# Antibody design against an Immunity 53 family protein

The target, an Immunity 53 family protein from the PVC group: MEELKKLQKWYEDQCNGDWEHQYGVSINTLDNPGWTVMIDLNDTPLNNKQFETVAEGVGEKSIPESNNWIECKIENNQFVGVGGPDKLERIIEIFLNWANNTNL

The starting Fv, with heavy (HC) and light (LC) chains each numbered sequentially: VH: EVQLVESGAEVKKPGSSVKVSCKASGGTFLVYTFSWVRQAPGQGLEWMGGIIYIFVTANYAQKFQGRVTITADRSTSTVYMELSGLRSEDTAVYYCARGSDISHARYISLWGRGTLVTVSS VL: QSVLTQPPSASGTPGQRVTISCSGSSSFDEKAFIYWYQQLPGTAPKLLIYRNNQRPSGVPDRFSGSKSGTSASLAISGLRSEDEADYYCATVDYKLKANVFGGGTKLTVL

Here is the predicted structure of the unmutated complex.
């Protein structure tokens, strides 16, 4: 709940009559199951801001049937968060903590 | 603009192996699957296998089981396909292709330009 | 080829409407989506239709898809010489985690 309101506020703060016509936030479900959160960083204060990849339960040693997995990283000027079915709020929290951190 | 770029054309002898790489310029990888599809001269499209990039988990068409290996190097954002025990009928254009979603080999939305592998003695 | 069967060829004259059929075998999930790819001579395939009847941006509306049960059809209205290409139907087999292609249809424009 609180994370969703904070994400809504972040989005609102990016809206300037131009950015929201080319860029945005997308949240989708996955057939695996899971969630994606993809957030365009172009022309925002977060562009080129360093992000430390979060990765748990992914890669070569992952357990395919597990729902306990998450990865967040920056790819091609996007924040890309992906995780299992109970990870949506955590993905949003990771983004917001990074976005609001001034002492990295 | 996202482009998938396969490694260059190769000429191979029967019985040998070939390993083709695929990199993307721009775009994202994490949320996608990748497939390898081949097309012999004058023939149709043949799905060989695919990989879920985030889990590095591959699966293969029954026809190629035991001969094909699909891998990913997440540190270099590169997908590979290796085909062993090459025969003349393996002469084909090999396409790297990106699926639409990480969970399965969902529909292919983006194709590479393909690379020719010729098997001749 | 695969569990999807297409006629090997089709033909038409400019301005006419042509349909290309695609039939699924018994292993085909009748709720699965059908996709269509266009392959112009000497080029890589290109997505033409997704999810039975959706067009990606840049695909003219004279291309249309339909599906009923295990059968699907691609229709091309107002046929043009540049439509001469190979057309493949495809699906995703969720249980096998595999892409399945039809054998392809060579469309000739008179």
């Amino acid at each position: 709940m609180e994370e969703l309101k904070k994400l809504q506020k972040w989005y609102e703060d990016q809206c300037n009559g131009d950015w929201e016509h080319q860029y945005g936030v997308s949240i989708n479900t996955l057939d695996n199951p899971g969630w994606t959160v993809m957030i365009d960083l172009n022309d925002t204060p977060l562009n080129n801001k360093q992000f430390e990849t979060v990765a748990e339960g992914v890669g070569e040693k992952s357990i395919p049937e597990s729902n306990n997995w998450i990865e967040c990283k920056i790819e091609n000027n996007q924040f890309v968060g992906v995780g299992g079915p109970d990870k949506l709020e955590r993905i949003i929290e990771i983004f917001l903590n990074w976005a609001n951190n001034t002492n990295l | 603009e996202v482009q998938l770029v396969e490694s260059g054309a190769e000429v191979k002898k029967p019985g040998s192996s070939v390993k083709v790489s695929c990199k993307a310029s721009g775009g994202t990888f994490l949320v996608y699957t990748f497939s390898w599809v081949r097309q012999a001269p004058g023939q149709g499209l043949e799905w060989m296998g695919g990989i879920i990039y985030i889990f590095v988990t591959a699966n293969y068409a029954q026809k190629f089981q035991g001969r094909v290996t699909i891998t990913a190097d997440r540190s270099t954002s590169t997908v590979y396909m290796e085909l062993s025990g090459l025969r003349s009928e393996d002469t084909a254009v090999y396409y790297c292709a990106r699926g639409s979603d990480i969970s399965h080999a969902r529909y292919i939305s983006l194709w590479g330009r393909g690379t020719l592998v010729t098997v001749s003695s | 080829q695969s569990v999807l069967t297409q006629p090997p060829s089709a033909s038409g004259t400019p301005g006419q409407r042509v349909t290309i059929s695609c039939s699924g075998s018994s292993s085909f999930d009748e709720k699965a989506f059908i996709y269509w790819y266009q392959q112009l001579p000497g080029t890589a395939p290109k997505l033409l239709i997704y999810r039975n009847n959706q067009r990606p941006s840049g695909v003219p509306d004279r291309f249309s898809g339909s599906k009923s049960g295990t059968s699907a059809s691609l229709a091309i209205s107002g046929l043009r010489s540049e439509d001469e290409a190979d057309y493949y139907c495809a699906t995703v087999d969720y249980k096998l985690k595999a892409n399945v292609f039809g054998g392809g249809t060579k469309l000739t424009v008179l």

All structures and binding changes below were predicted for each variant, not measured.

## Trial 1

The swaps were HC G27->P, F55->M and S103->R. HC G27 had brushed target E75 and N76, HC F55 had packed against target V58 and W69, and HC S103 against target D31 and N32.

Predicted binding was unchanged. HC M55 kept the ring's partners and reached target S62, while HC R103 made a backbone hydrogen bond with target T29. Contacts lost by HC T28 and V56 may have offset these gains.

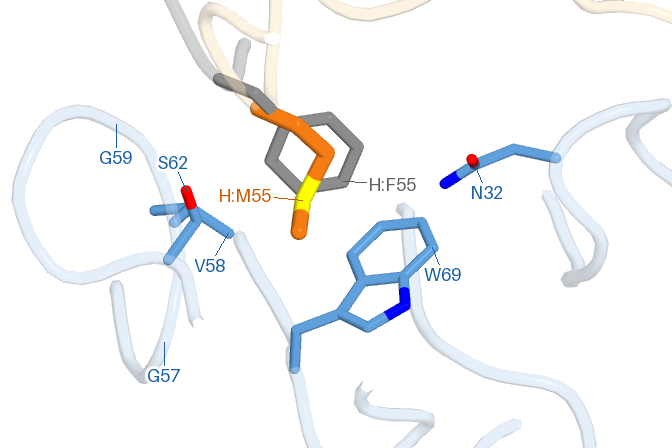
HC F55->M (old side chain gray, new orange) near target V58, S62 and W69 (blue). Throughout, dashed lines are the polar contacts of just the one model drawn; a bond that most other predictions lack is treated as absent in the text.

## Trial 2

HC I54->V came with D101->S. HC I54 had rested on target V58, W69 and V82, its backbone bonded to target G59; HC D101 had grazed target L30 and D31.

The predicted effect was neutral. Valine lost target V82 but kept the rest, apparently enough to fill the role. HC S101 made no lasting contact.

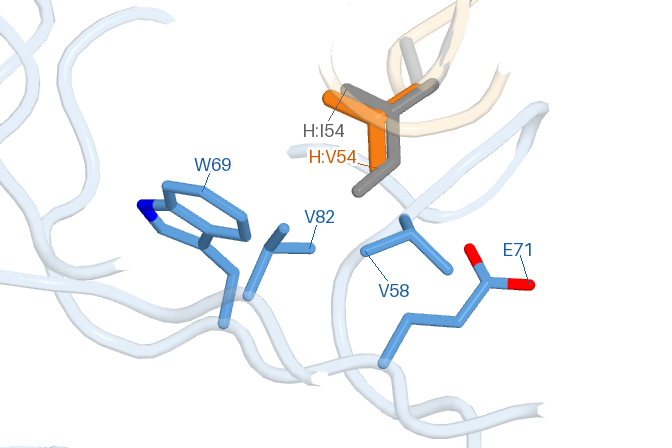
HC I54->V beside target V58, W69 and V82.

## Trial 3

This trial combined HC L30->Y, F55->V and R106->S. HC L30 had nestled among target E71, K73, V80 and V82, HC F55 had covered target V58 and W69, and HC R106 had formed a salt bridge with target D31.

The variant was a far poorer predicted binder, with no reliable docking arrangement. Crowding by tyrosine, valine's shorter reach or the missing charge could each have been responsible.

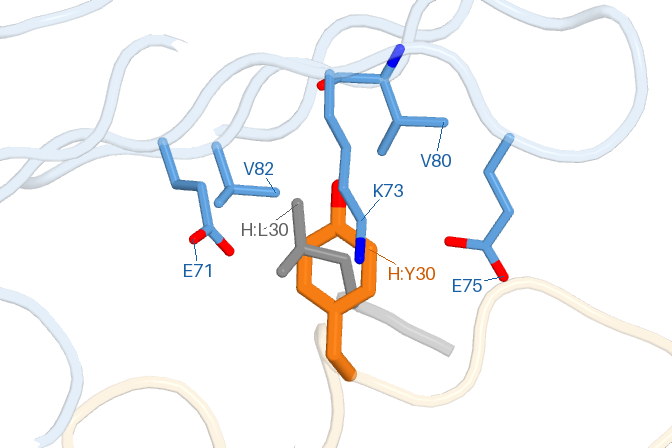
HC L30->Y among target E71, K73, V80 and V82.

## Trial 4

HC F29->L and S103->D joined LC Y94->F. The HC F29 backbone had bonded to target E75, HC S103 had met target D31 and N32, and LC Y94 had no regular partner.

Predicted binding held level. HC T28 now hydrogen-bonded to target E75, perhaps replacing the bond lost at HC 29. HC D103 and LC F94 stayed clear of the target.

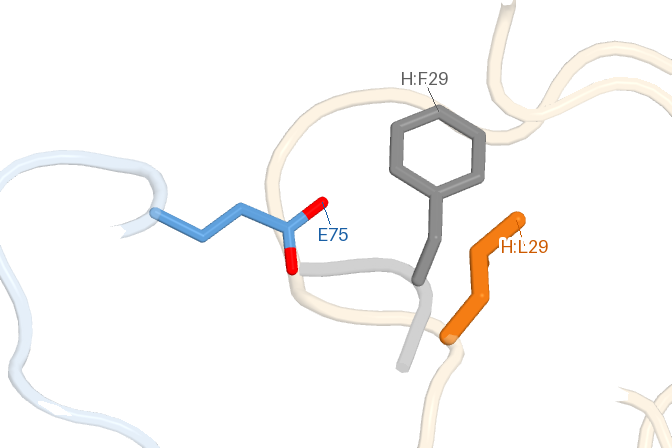
HC F29->L near target E75.

## Trial 5

The swaps were HC G26->E, G27->Y and S103->R. Both glycines had skimmed target N76, and the serine had lain against target D31 and N32.

Together they were expected to reduce affinity. The new residues made only glancing contacts, and HC F29 lost its bond to target E75. Since the arginine had appeared in neutral trial 1, replacing the flexible glycines seemed the likelier cause.

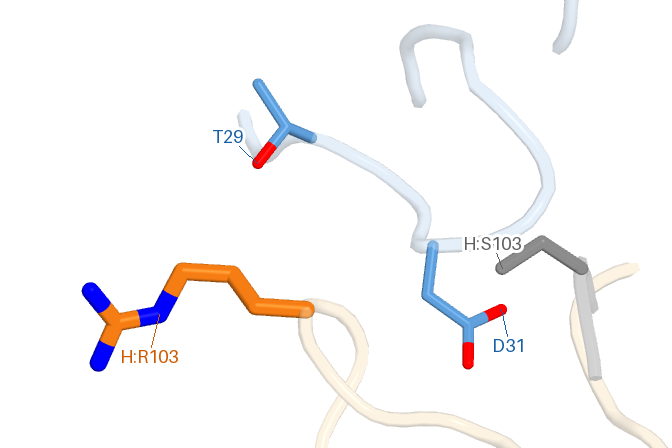
HC S103->R near target T29 and D31, with the old binder laid onto the new pose.

## Trial 6

HC F29->K, I54->G and D101->R were tried together. HC F29 had bonded to target E75, HC I54 had packed on target V58, W69 and V82, and HC D101 had lightly touched target L30 and D31.

Predicted binding was greatly reduced, and no dependable pose emerged. Glycine removed the hydrophobic bulk that valine had largely preserved at HC 54, a plausible cause, though the two new positive charges may have contributed.

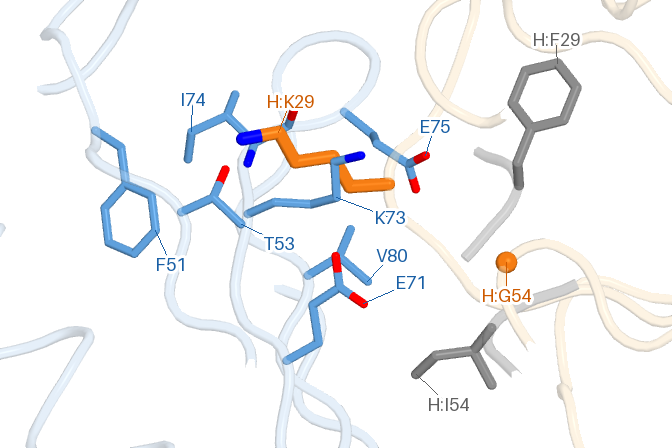
HC I54->G and F29->K, laid onto the earlier design's pose, with target E71, K73, E75 and V80.

## Trial 7

The swaps were HC V31->I, V56->L and I102->L. HC V31 had contacted target T36 and M38, HC V56 target G59 and E60, and HC I102 target L30 and W69.

This was a better predicted binder and became the current lead. HC I31 additionally reached target V82, while HC L56 kept only target G59. HC L102 gave up target W69 but formed a backbone hydrogen bond with target D31. Reshaping these hydrophobic side chains probably refined the fit, though no single swap could be credited.

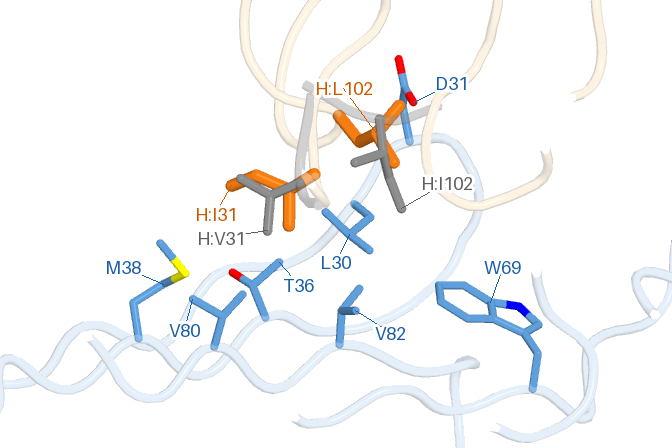
HC V31->I and I102->L with target L30, D31, T36, M38 and V82.

## Trial 8

HC F29->V, I31->V and S103->T were made on the current lead. HC F29 had bonded to target E75, HC I31 had packed on target T36, M38 and V82, and HC S103 had skirted target T29, L30 and D31.

Predicted affinity stayed about the same. HC V29 kept the bond, which used only backbone atoms, and HC V31 lost just target M38. Isoleucine's extra carbon seemed dispensable here.

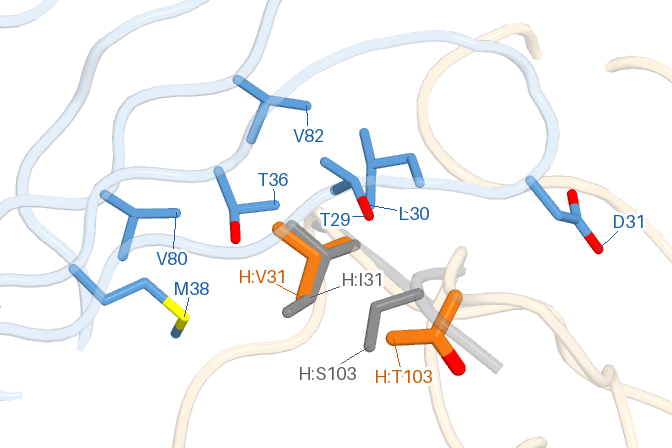
HC I31->V and S103->T with target T29, D31, T36, M38 and V82.

## Trial 9

HC T57->A and A105->S changed residues that had only grazed target S62 and D31, respectively.

The pair left predicted binding unchanged. HC A57 lost its contact, HC S105 stayed marginal, and HC L102 slipped off target L30. Both swapped positions appeared peripheral.

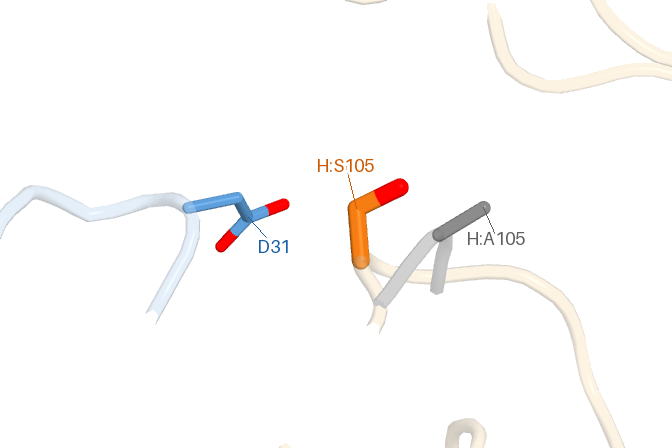
HC A105->S near target D31.

## Trial 10

HC F29->L and S103->D returned, this time on the current lead. HC F29 had bonded to target E75, and HC S103 had brushed target T29, L30 and D31.

The predicted effect was negligible. HC T28 bonded to target E75 as the backbones of HC 29 and 30 let go. HC D103 made no persistent contact, which may explain why its charge was tolerated near the acidic target D31.

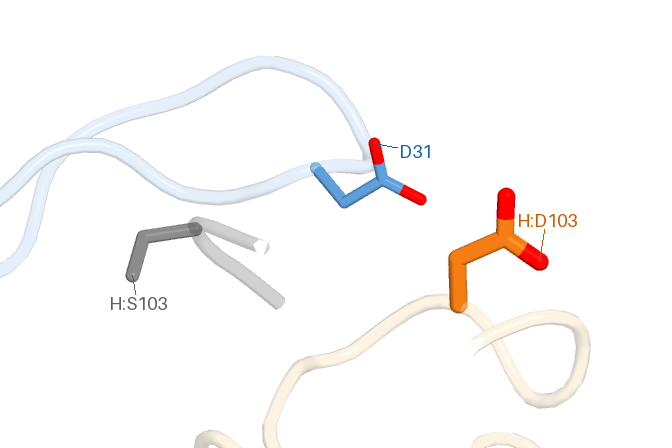
HC S103->D near target D31, with the old binder laid onto the new pose.

## Trial 11

The swaps were HC T33->V, D101->L and A105->S. Neither HC T33 nor D101 had a stable partner, and HC A105 had just reached target D31.

Predicted binding was improved, making this the current lead. HC L101 packed against target L30 and made a backbone bond with target D31. HC L102 gained target N28, and HC S103 hydrogen-bonded to the target T29 backbone. HC V33 and S105 made no firm contact, so the leucine was the likeliest contributor, seating the loop on hydrophobic surface as aspartate and serine had not.

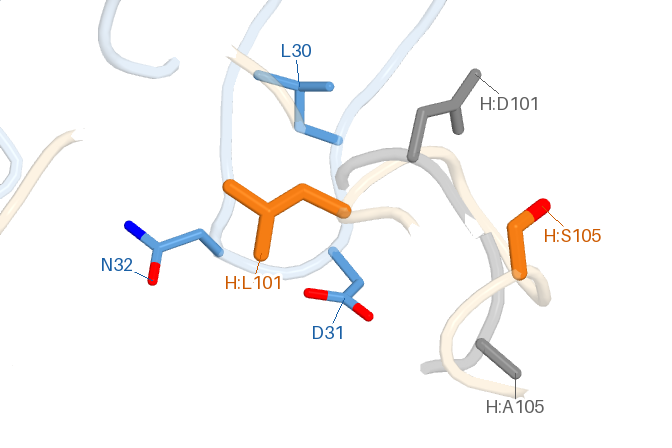
HC D101->L and A105->S near target L30, D31 and N32, with the old binder laid onto the new pose.

## Trial 12

HC F29->L was paired with T57->A. The HC F29 backbone had bonded to target E75, and HC T57 had skimmed target S62.

The combination was expected to enhance affinity and became the current lead. Neither new residue held a contact. HC T28 bonded to target E75, but that had also happened in neutral trials 4 and 10, so the contacts did not explain the gain.

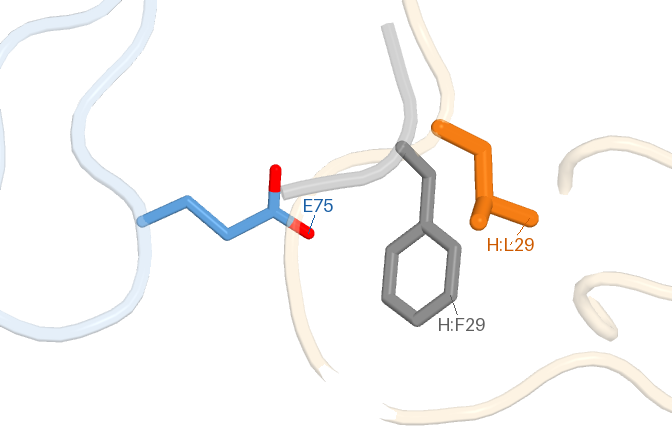
HC F29->L beside target E75.

## Trial 13

This trial made HC I31->V, L101->V and L102->M. HC I31 had rested on target M38, HC L101 on target L30 and N32, and HC L102 on target N28.

The predicted effect was negative. All these contacts survived, and HC M102 added target L30, although HC F55 lost target V58. The smaller valines may have packed less snugly, but the contacts offered no clear reason.

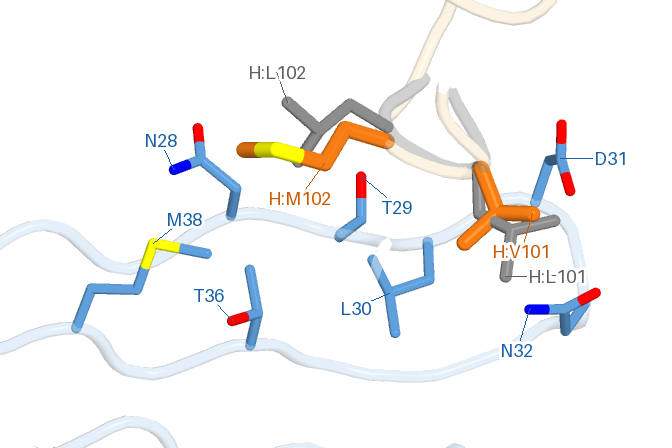
HC L101->V and L102->M along target N28, L30, D31 and N32.

## Trial 14

HC L29->V and I54->V accompanied LC Q54->E. Only HC I54 had been consistently engaged, with target V58, G59, W69 and V82.

Predicted binding did not shift appreciably. As in trial 2, HC V54 lost only target V82, suggesting that this contact was expendable. HC V29 took over the bond to target E75 from HC T28, and LC E54 made no regular contact.

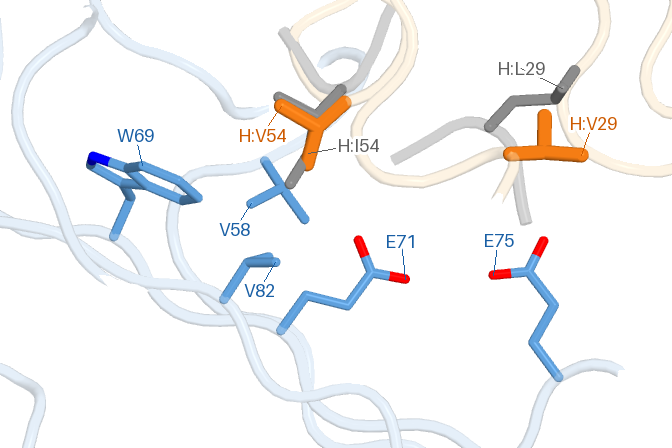
HC I54->V and L29->V with target V58, W69, E75 and V82.

## Trial 15

The swaps were HC G27->R, T28->R and L30->F. HC G27 had been free, HC T28 had bonded to target E75 and touched target V80, and HC L30 had packed on target E71, K73 and V82.

Predicted binding fell sharply. The arginines found new partners, including target N76 and Q78, but HC F30 lost target E71, and HC I54 and L102 also shed contacts. As trial 3 also suggested, an aromatic ring at HC 30 may be too bulky, though neither trial isolated it.

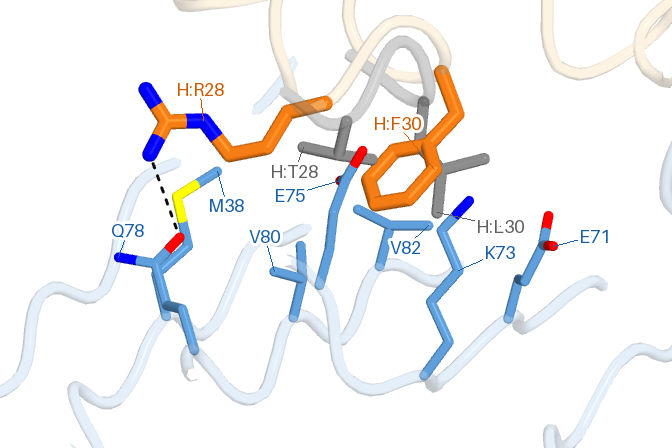
HC T28->R and L30->F with target M38, K73, E75, Q78 and V82.

## Trial 16

HC L56->Y, S100->F and L101->F were combined. HC L56 had lain on target G59 and E60, HC S100 had grazed target D31, and HC L101 had packed on target L30 and N32.

The result was a poorer predicted binder. HC Y56 kept its partners, HC F100 found none, and HC F101 added target W69. However, HC L102 lost target N28, hinting that the rings had displaced the loop.

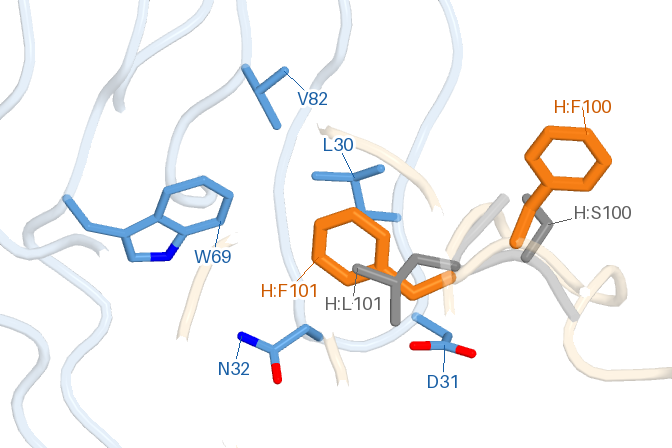
HC L101->F and S100->F near target L30, D31, N32 and W69.

## The final design and what the target wants

The best design came from trial 12 and was a far better predicted binder than the start. It carried HC F29->L, V31->I, T33->V, V56->L, T57->A, D101->L, I102->L and A105->S.

Its sequence: VH: EVQLVESGAEVKKPGSSVKVSCKASGGTLLIYVFSWVRQAPGQGLEWMGGIIYIFLAANYAQKFQGRVTITADRSTSTVYMELSGLRSEDTAVYYCARGSLLSHSRYISLWGRGTLVTVSS VL: QSVLTQPPSASGTPGQRVTISCSGSSSFDEKAFIYWYQQLPGTAPKLLIYRNNQRPSGVPDRFSGSKSGTSASLAISGLRSEDEADYYCATVDYKLKANVFGGGTKLTVL

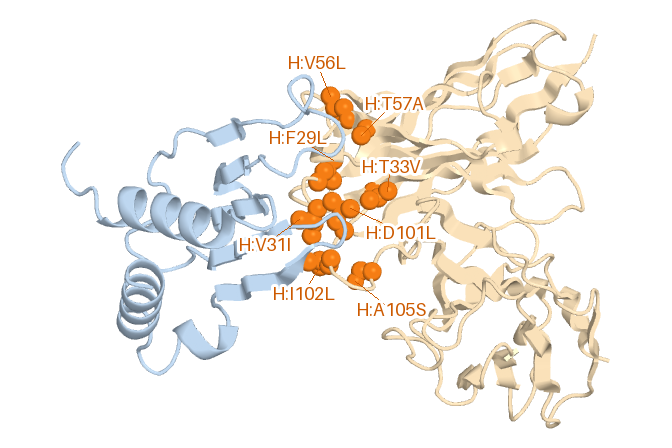
The whole final complex, target pale blue and binder pale orange, with changed side chains as orange spheres.

The predictions favor a heavy-chain interface built on medium-sized hydrophobic side chains. They point to leucine at HC 30 against target K73 and V82, isoleucine or valine at HC 31 by target M38, and either of those at HC 54 on target V58 and W69. Phenylalanine or methionine suited HC 55 beside that patch, with leucine at HC 56 over target G59 and E60.

Leucines at HC 101 and 102 were favored along target N28 to N32, supported by backbone hydrogen bonds from HC 101 and 103. Polar contacts completed the modelled interface: HC T28 bonded to target E75, while HC R74 and R106 formed salt bridges with target E71 and D31.

The predictions argue against aromatic rings at HC 30, 100 and 101, glycine at HC 54, and large side chains at HC 26 to 28, although each was tested only alongside other swaps.